# Editing a nanobody against an Actinomycetes multi-ubiquitin domain-containing protein

How does a binder grip a surface built from short hydrophobic side chains and exposed backbone? This site on a multi-ubiquitin domain-containing protein from Actinomycetes offers valine-rich strands, bordered by glycines and polar residues. A binder has to cover the valines closely without leaving nearby polar groups cut off from both water and hydrogen-bond partners.

Target sequence: MAASTEPSRAEQHRKIRITIDGQPFTIEDRPFRATELLALAGLPAAGYDLTRVGKHGHVETFRDEQRVNVKNGDVFVSVNQQGTVA

Starting nanobody: EVQLVESGGGLVQPGRSLTLSCAASGSISDDNFMGWYRQAPGKQRELVAAIIDDMLIYADSVKGRFTISRDNAKNSIYLQMNSLRPEDTALYYCARLDYGPPPKLYWGQGTQVTVSS

Structure prediction before any mutation:
């Protein structure tokens, strides 16, 4: 329990719907670490990137502890990357 | 509503090539994400390749061996798989994302690729 945490509440009033690899999830409308979102989909953080997929080829890739500002309707795919073993 | 029909799977020897095809039917919006996922027994489902407009995404394990492409006239995508390895053995699924409200993801039933001697 983090009793001394400095809460910053810009937006905290409803849940949103996202998809990860085609599976829907209802989550809080707050930033998440990429590892947290991967864990929702049952995936380990090691070796996986999380990619937000938008129209017209717009993609954003997040890894590990990077924070993701999720929005309602966001679509993510997971991508297995082995790091330096290309 | 949207139907995806995969074809081209089969049993091949290591080092050989296969081309998978996925044709979409029904009502589809332009510029949708389309891609290939695969899942081997006992393993996690993973993205293999995707195409969004002219942007291409590949899993690290298939870079340099697999090529995704699109034929706009046939509303289809393809996966050219070269230098196949036993570890590529999996059920391959075509996926198409419709960004309409709400976003919907459509899956095919999959086509089996088996790489073995």
């Amino acid at each position: 329990m983090a009793a001394s945490t400095e809460p910053s509440r810009a937006e905290q009033h409803r849940k949103i719907r996202i998809t990860i690899d085609g599976q829907p999830f209802t989550i809080e409308d707050r930033p998440f670490r990429a590892t947290e979102l991967l864990a929702l989909a049952g995936l380990p953080a090691a070796g996986y990137d999380l990619t937000r997929v938008g129209k017209h080829g717009h993609v954003e890739t997040f890894r590990d502890e990077q924070r993701v500002n999720v929005k309602n309707g966001d679509v993510f795919v997971s991508v297995n990357q082995q790091g330096t073993v290309a | 509503e949207v139907q995806l029909v995969e074809s081209g799977g089969g049993l091949v020897q290591p080092g050989r090539s296969l081309t998978l095809s996925c044709a979409a039917s029904g009502s589809i919006s332009d510029d949708n994400f389309m891609g290939w996922y695969r899942q081997a027994p006992g393993k996690q489902r993973e993205l293999v390749a995707a195409i969004i407009d002219d942007m291409l995404i590949y899993a690290d394990s298939v870079k340099g061996r697999f090529t995704i492409s699109r034929d706009n006239a046939k509303n289809s995508i393809y996966l050219q798989m070269n230098s196949l390895r036993p570890e590529d053995t999996a059920l391959y699924y075509c996926a198409r994302l419709d960004y309409g409200p709400p976003p919907k993801l459509y899956w095919g039933q999959g086509t089996q690729v088996t790489v073995s001697s």

Every structure and binding verdict here comes from computation, not from experiment. Residues are numbered sequentially along each chain, without an antibody numbering scheme.

The starting binder uses its framework and all three complementarity-determining loops (CDRs). Its F33, L47, I52, I57 and L97 together cover target V53, V75, V77 and V79, while its Y99 lies along target V53 to K55. Hydrogen bonds include those from binder Y37 to target D21 and between the backbones of binder D60 and target N80. Each candidate is made from and compared with the working design, meaning the best so far.

## I to V at position 52

Changing I to V at position 52, in CDR2, leaves predicted binding about the same. Isoleucine rests against target V53 and G57, whereas valine, one carbon shorter, keeps only G57. That contact with V53 therefore seems dispensable here. The starting nanobody remains the working design.

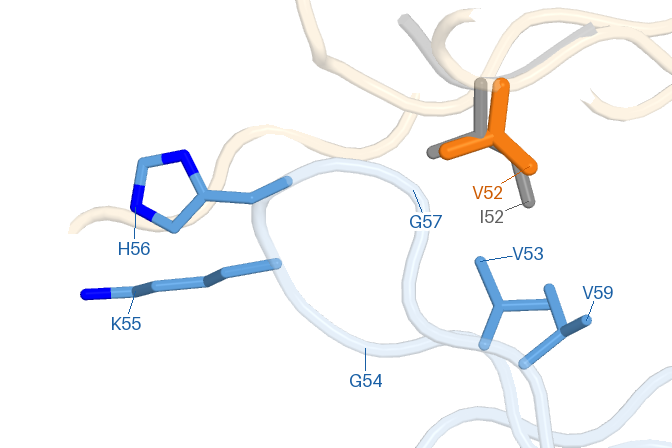
I to V at position 52, with the old side chain gray, the new one orange, and target residues including V53 and G57 blue. Here and below, any dashes link polar atoms that lie close in one sampled model; a bond that most other predictions lack is treated as absent in the text.

## P to A at position 103

The candidate with P to A at position 103, in CDR3, is level with the working design by the score. Proline sits against target G73 and V75; alanine only grazes these and T19, and binder D53 loses contact with target H56. Lighter packing at this spot appears tolerable, but the edit is not kept.

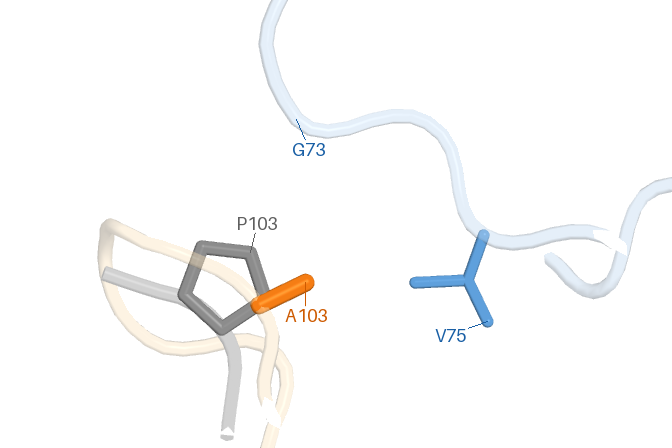
P to A at position 103, beside target G73 and V75.

## F to H at position 33

An edit of F to H at position 33, in CDR1, is predicted to impair binding severely. Phenylalanine covers target V53 and V77, and with histidine the binder cannot be placed reliably. A smaller ring with polar nitrogens is probably a poor partner for valine side chains, which offer no hydrogen bonds. Binder F33 stays.

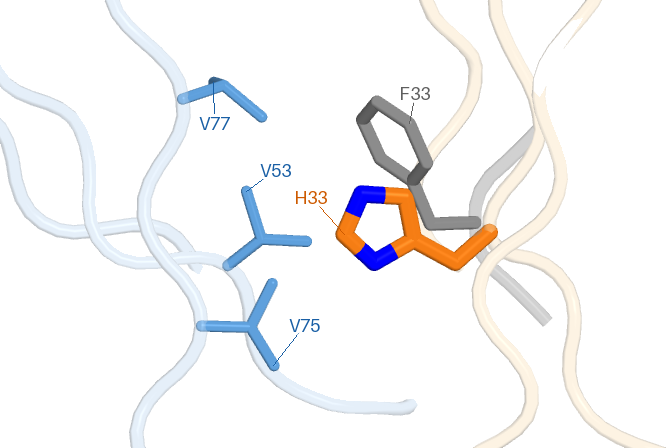
F to H at position 33, laid onto the earlier design's pose, with target V53, V75 and V77.

## I to Y at position 52

With I to Y at position 52, the score is essentially unchanged. Tyrosine keeps the contacts with target V53 and G57, adds G54 and K55, and hydrogen-bonds to the backbone of G54 and H56. Meanwhile, binder Y99 loses its packing against target G54. The gains may be offset by competition between the two tyrosines, and the edit is set aside.

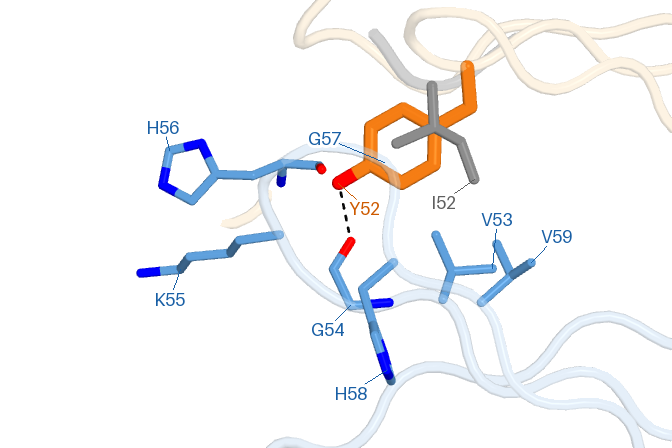
I to Y at position 52, along target V53 through V59.

## A to F at position 59

The candidate carrying A to F at position 59, in CDR2, is inferior by the score. Alanine lightly brushes target V79 and N80, and the phenylalanine variant has no dependable modelled arrangement. One possibility is that the ring disturbs the adjacent backbone pairing of binder D60 with target N80. Alanine is retained.

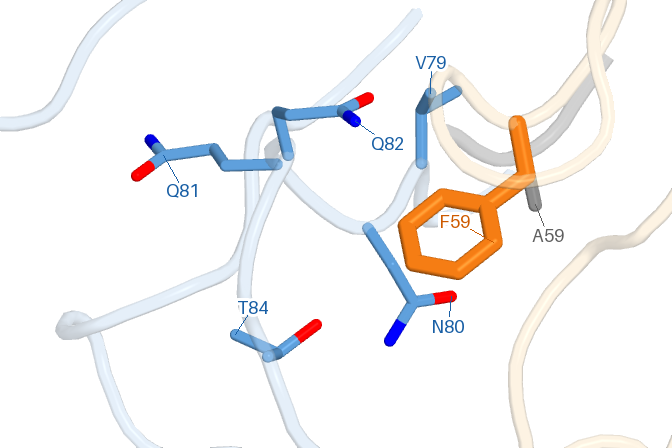
A to F at position 59, near target V79, N80, Q81 and Q82.

## Y to F at position 99

Changing Y to F at position 99, in CDR3, is predicted to improve binding. Removing the hydroxyl gives up hydrogen bonds to the backbone of target V53 and G54, but the ring still lies against V53, G54 and K55 and now meets V75 too. An interface hydrogen bond must repay the cost of stripping water from its partners, so nonpolar packing may be the better bargain here. This candidate becomes the working design.

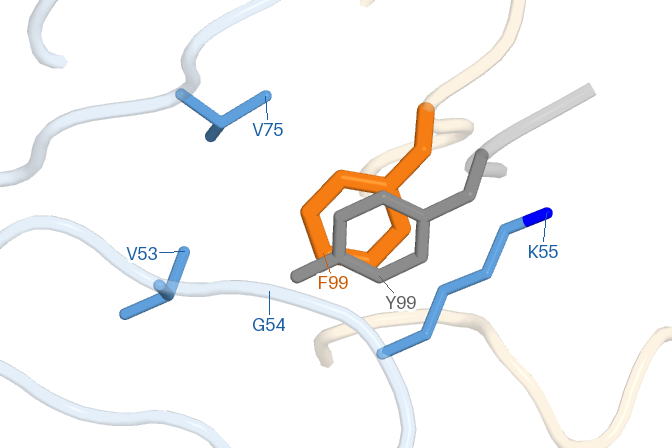
Y to F at position 99, with target V53, G54, K55 and V75.

## P to A at position 102

By the score, P to A at position 102 gives an inferior candidate. Neither residue makes a lasting target contact from this CDR3 position, so contacts do not explain the result. Proline restricts backbone rotation and may help hold the loop in shape. It stays in place.

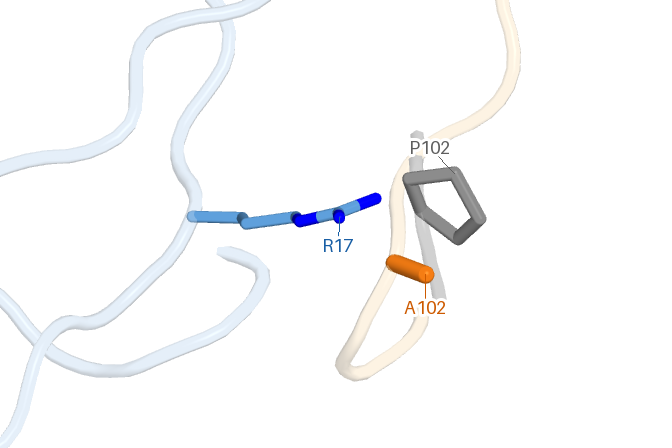
P to A at position 102, with target R17.

## K to R at position 104

Predicted binding holds steady after K to R at position 104, in CDR3. Both side chains are positively charged, and neither engages the target consistently. Elsewhere, binder D60 gains packing against target Q82 and a hydrogen bond to its backbone, without evident benefit. The working design keeps lysine.

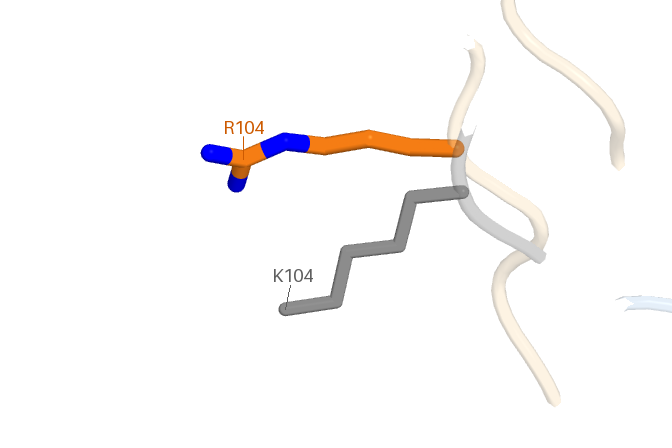
K to R at position 104, with no target residue close enough to draw.

## I to F at position 52

The edit of I to F at position 52 is predicted to impair binding. In the current working design, isoleucine contacts target G57, while phenylalanine reaches V53 and V59 as well. These added contacts do not account for the decline, although a rigid ring might fit awkwardly here. Isoleucine is retained.

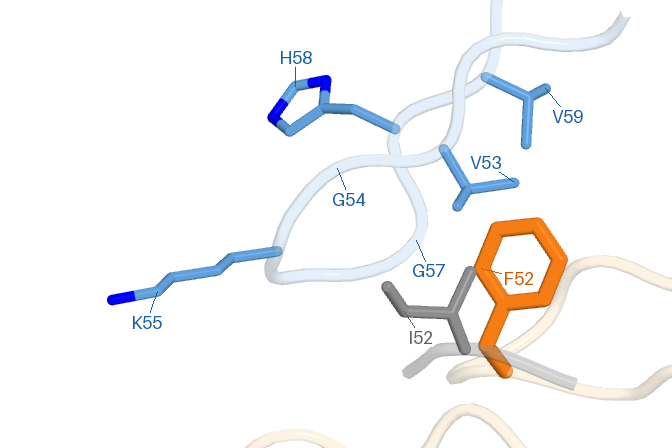
I to F at position 52, near target V53, G57 and V59.

## P to L at position 103

A candidate with P to L at position 103 is inferior by the score and is dropped. Proline now touches target T19, G73 and V75; leucine keeps T19 and V75 but loses G73. New contacts of binder I52 with target V53 and binder D60 with target Q82 do not compensate. Since alanine was tolerated earlier, leucine's bulk is a likelier cause than the loss of proline's rigidity alone.

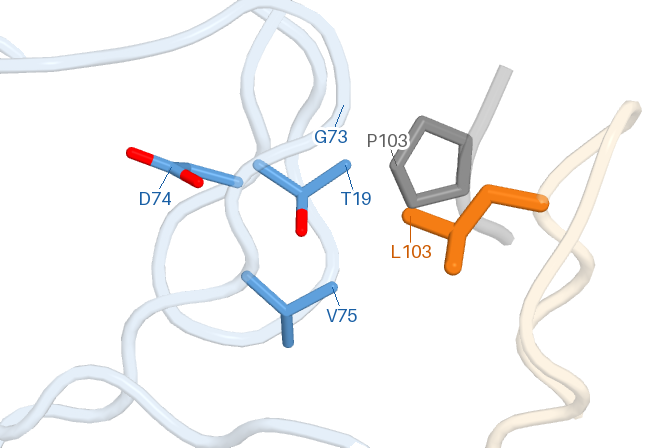
P to L at position 103, with target T19, G73, D74 and V75.

## I to N at position 57

Changing I to N at position 57, in CDR2, makes the candidate far inferior by the score. Isoleucine only skims target T51, V53 and V79 in the working design, yet asparagine leaves the complex without a trustworthy pose. Placing an amide beside this largely nonpolar surface may be costly even where the original contact is light. Binder I57 stays.

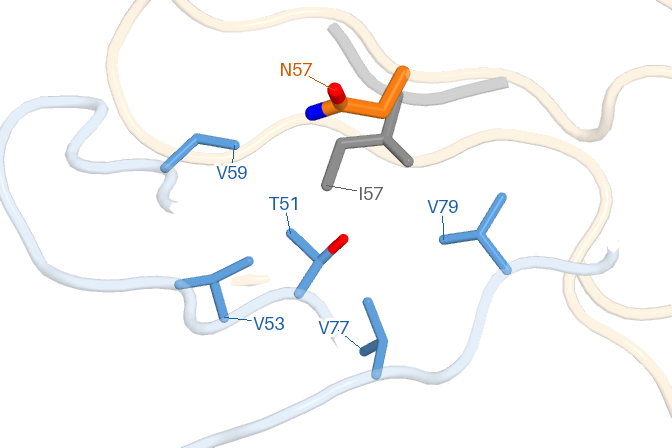
I to N at position 57, overlaid on the earlier design's pose, near target T51, V53 and V79.

## F to L at position 99

F to L at position 99 is predicted to impair binding greatly. Phenylalanine spans target V53, G54, K55 and V75, whereas the leucine candidate cannot be positioned with confidence. Both tyrosine and phenylalanine serve here, suggesting that a flat aromatic ring supplies something hydrophobicity alone does not. The working design keeps F99.

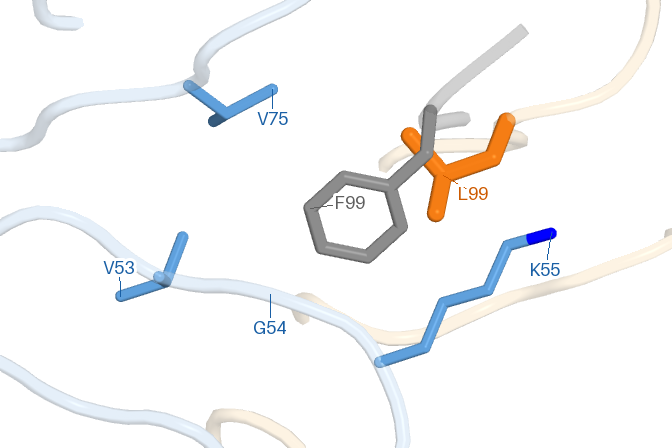
F to L at position 99, laid onto the earlier design's pose, with target V53, G54, K55 and V75.

## P to N at position 103

With P to N at position 103, the candidate is far inferior by the score. Proline's contacts with target T19, G73 and V75 give way to an uncertain complex. Given the milder results for alanine and leucine, a polar amide beside target V75 is a plausible liability. Proline remains.

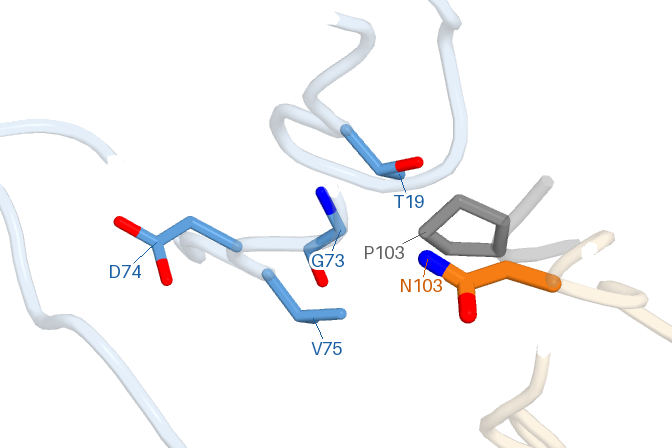
P to N at position 103, overlaid on the earlier design's pose, with target T19, G73, D74 and V75.

## L to F at position 97

The edit of L to F at position 97, in CDR3, is predicted to impair binding sharply. Leucine nestles against target V75, and no reliable binding arrangement emerges for phenylalanine. Both are hydrophobic, so the likely difficulty is the ring's size or shape. The edit is discarded.

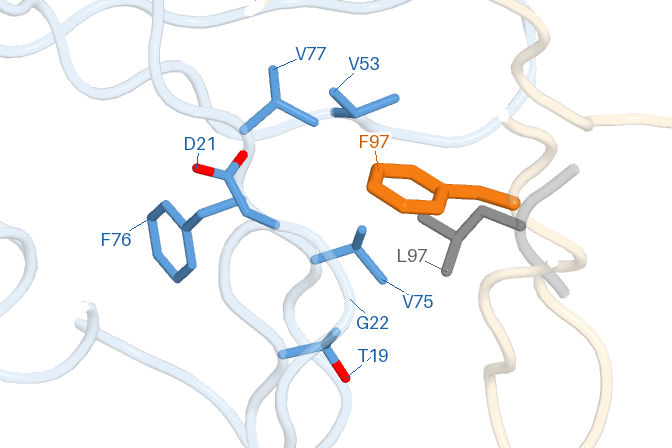
L to F at position 97, among target residues including D21, V53, V75 and V77.

## L to V at position 105

The candidate with L to V at position 105, in CDR3, is superior by the score. Valine touches target G22 just as leucine does, and binder I52 regains contact with target V53. The local contacts offer no explanation, though the shorter side chain may let the binder settle differently. V105 joins F99 in the working design.

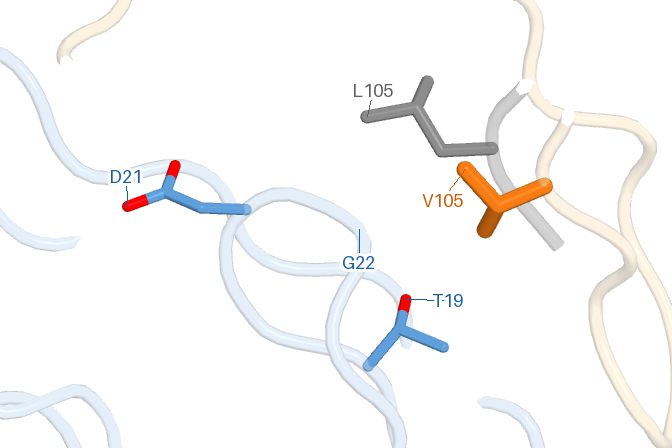
L to V at position 105, beside target T19, D21 and G22.

## I to Y at position 52, alongside F99 and V105

On this working design, I to Y at position 52 is far inferior by the score. Tyrosine again extends isoleucine's contacts with target V53 and G57 to G54 and K55, and hydrogen-bonds to the backbone of G54 and H56. Binder V105 gains target T19, but binder F99 loses target K55 and binder P103 loses target V75.

The same edit was neutral in the starting nanobody, so its effect depends on the changes at positions 99 and 105, singly or together. The ring may now unsettle the fit of CDR3. Isoleucine stays.

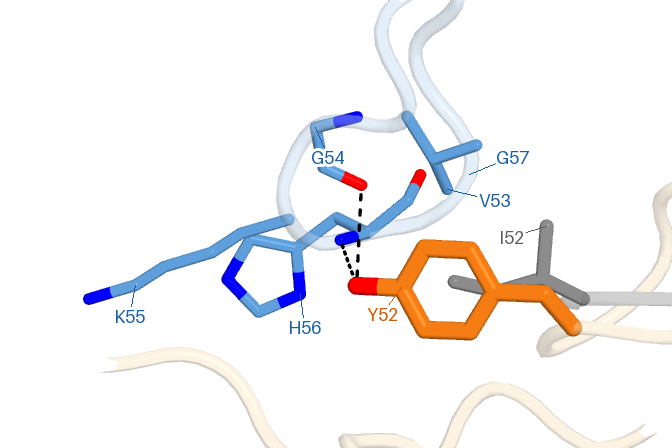
I to Y at position 52, along target V53 through G57.

## V to W at position 105

Changing V to W at position 105 is predicted to improve binding. Tryptophan keeps valine's contact with target G22, spreads over T19 and V75, and hydrogen-bonds to T19. Elsewhere, binder Q44 shifts its hydrogen bond from the backbone of target G42 to that of A41, while binder M55 and P103 lose target V59 and T19, respectively.

The indole ring's broad face and NH donor plausibly suit this mixed patch. Since valine also outperformed leucine, size alone cannot explain the trend. Tryptophan is carried forward.

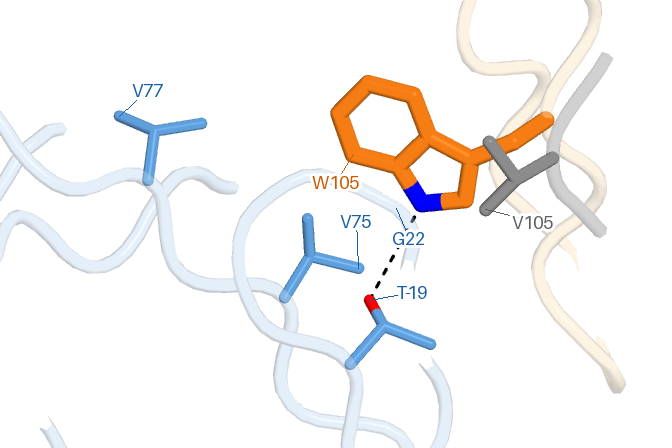
V to W at position 105, with target T19, G22, V75 and V77.

## The resulting design

The best design overall combines Y to F at position 99 with L to W at position 105. It is far superior to the start by the score, and its interface is predicted with confidence.

Final nanobody: EVQLVESGGGLVQPGRSLTLSCAASGSISDDNFMGWYRQAPGKQRELVAAIIDDMLIYADSVKGRFTISRDNAKNSIYLQMNSLRPEDTALYYCARLDFGPPPKWYWGQGTQVTVSS

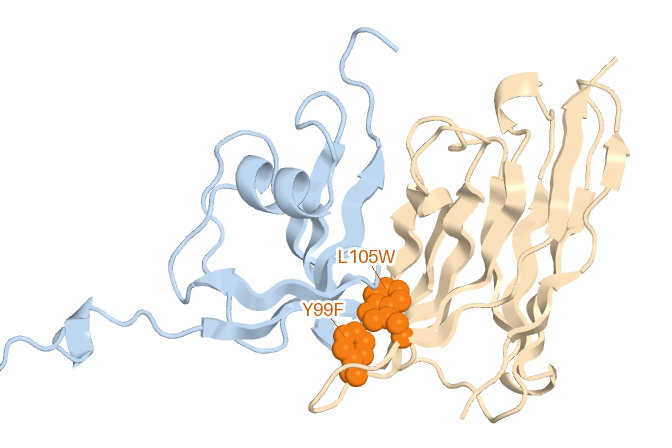
The whole final complex, with the target pale blue, the binder pale orange, and the side chains that differ from the start as orange spheres.

## What this target wants from a binder

The predictions favor a closely fitted nonpolar cover for target V53, V75, V77 and V79, supplied by binder F33, L47, I52, I57, L97 and F99. Shape matters: among the residues tried, position 99 does best with an aromatic ring lacking a hydroxyl, while position 97 prefers leucine to phenylalanine. At position 105, tryptophan is favored, combining packing with a hydrogen bond to target T19.

The modelled interface also includes hydrogen bonds from binder Y37, Q44 and D60 to target D21, A41 and N80, respectively. No candidate tests those binder positions or L47.

The predictions argue against the polar replacements tried at binder positions 33, 57 and 103, and against extra bulk at 59, 97 and 103. They favor proline at 102, a compact proline or alanine at 103, and a branched aliphatic residue at 52, where aromatic rings add contacts but at best leave predicted binding unchanged.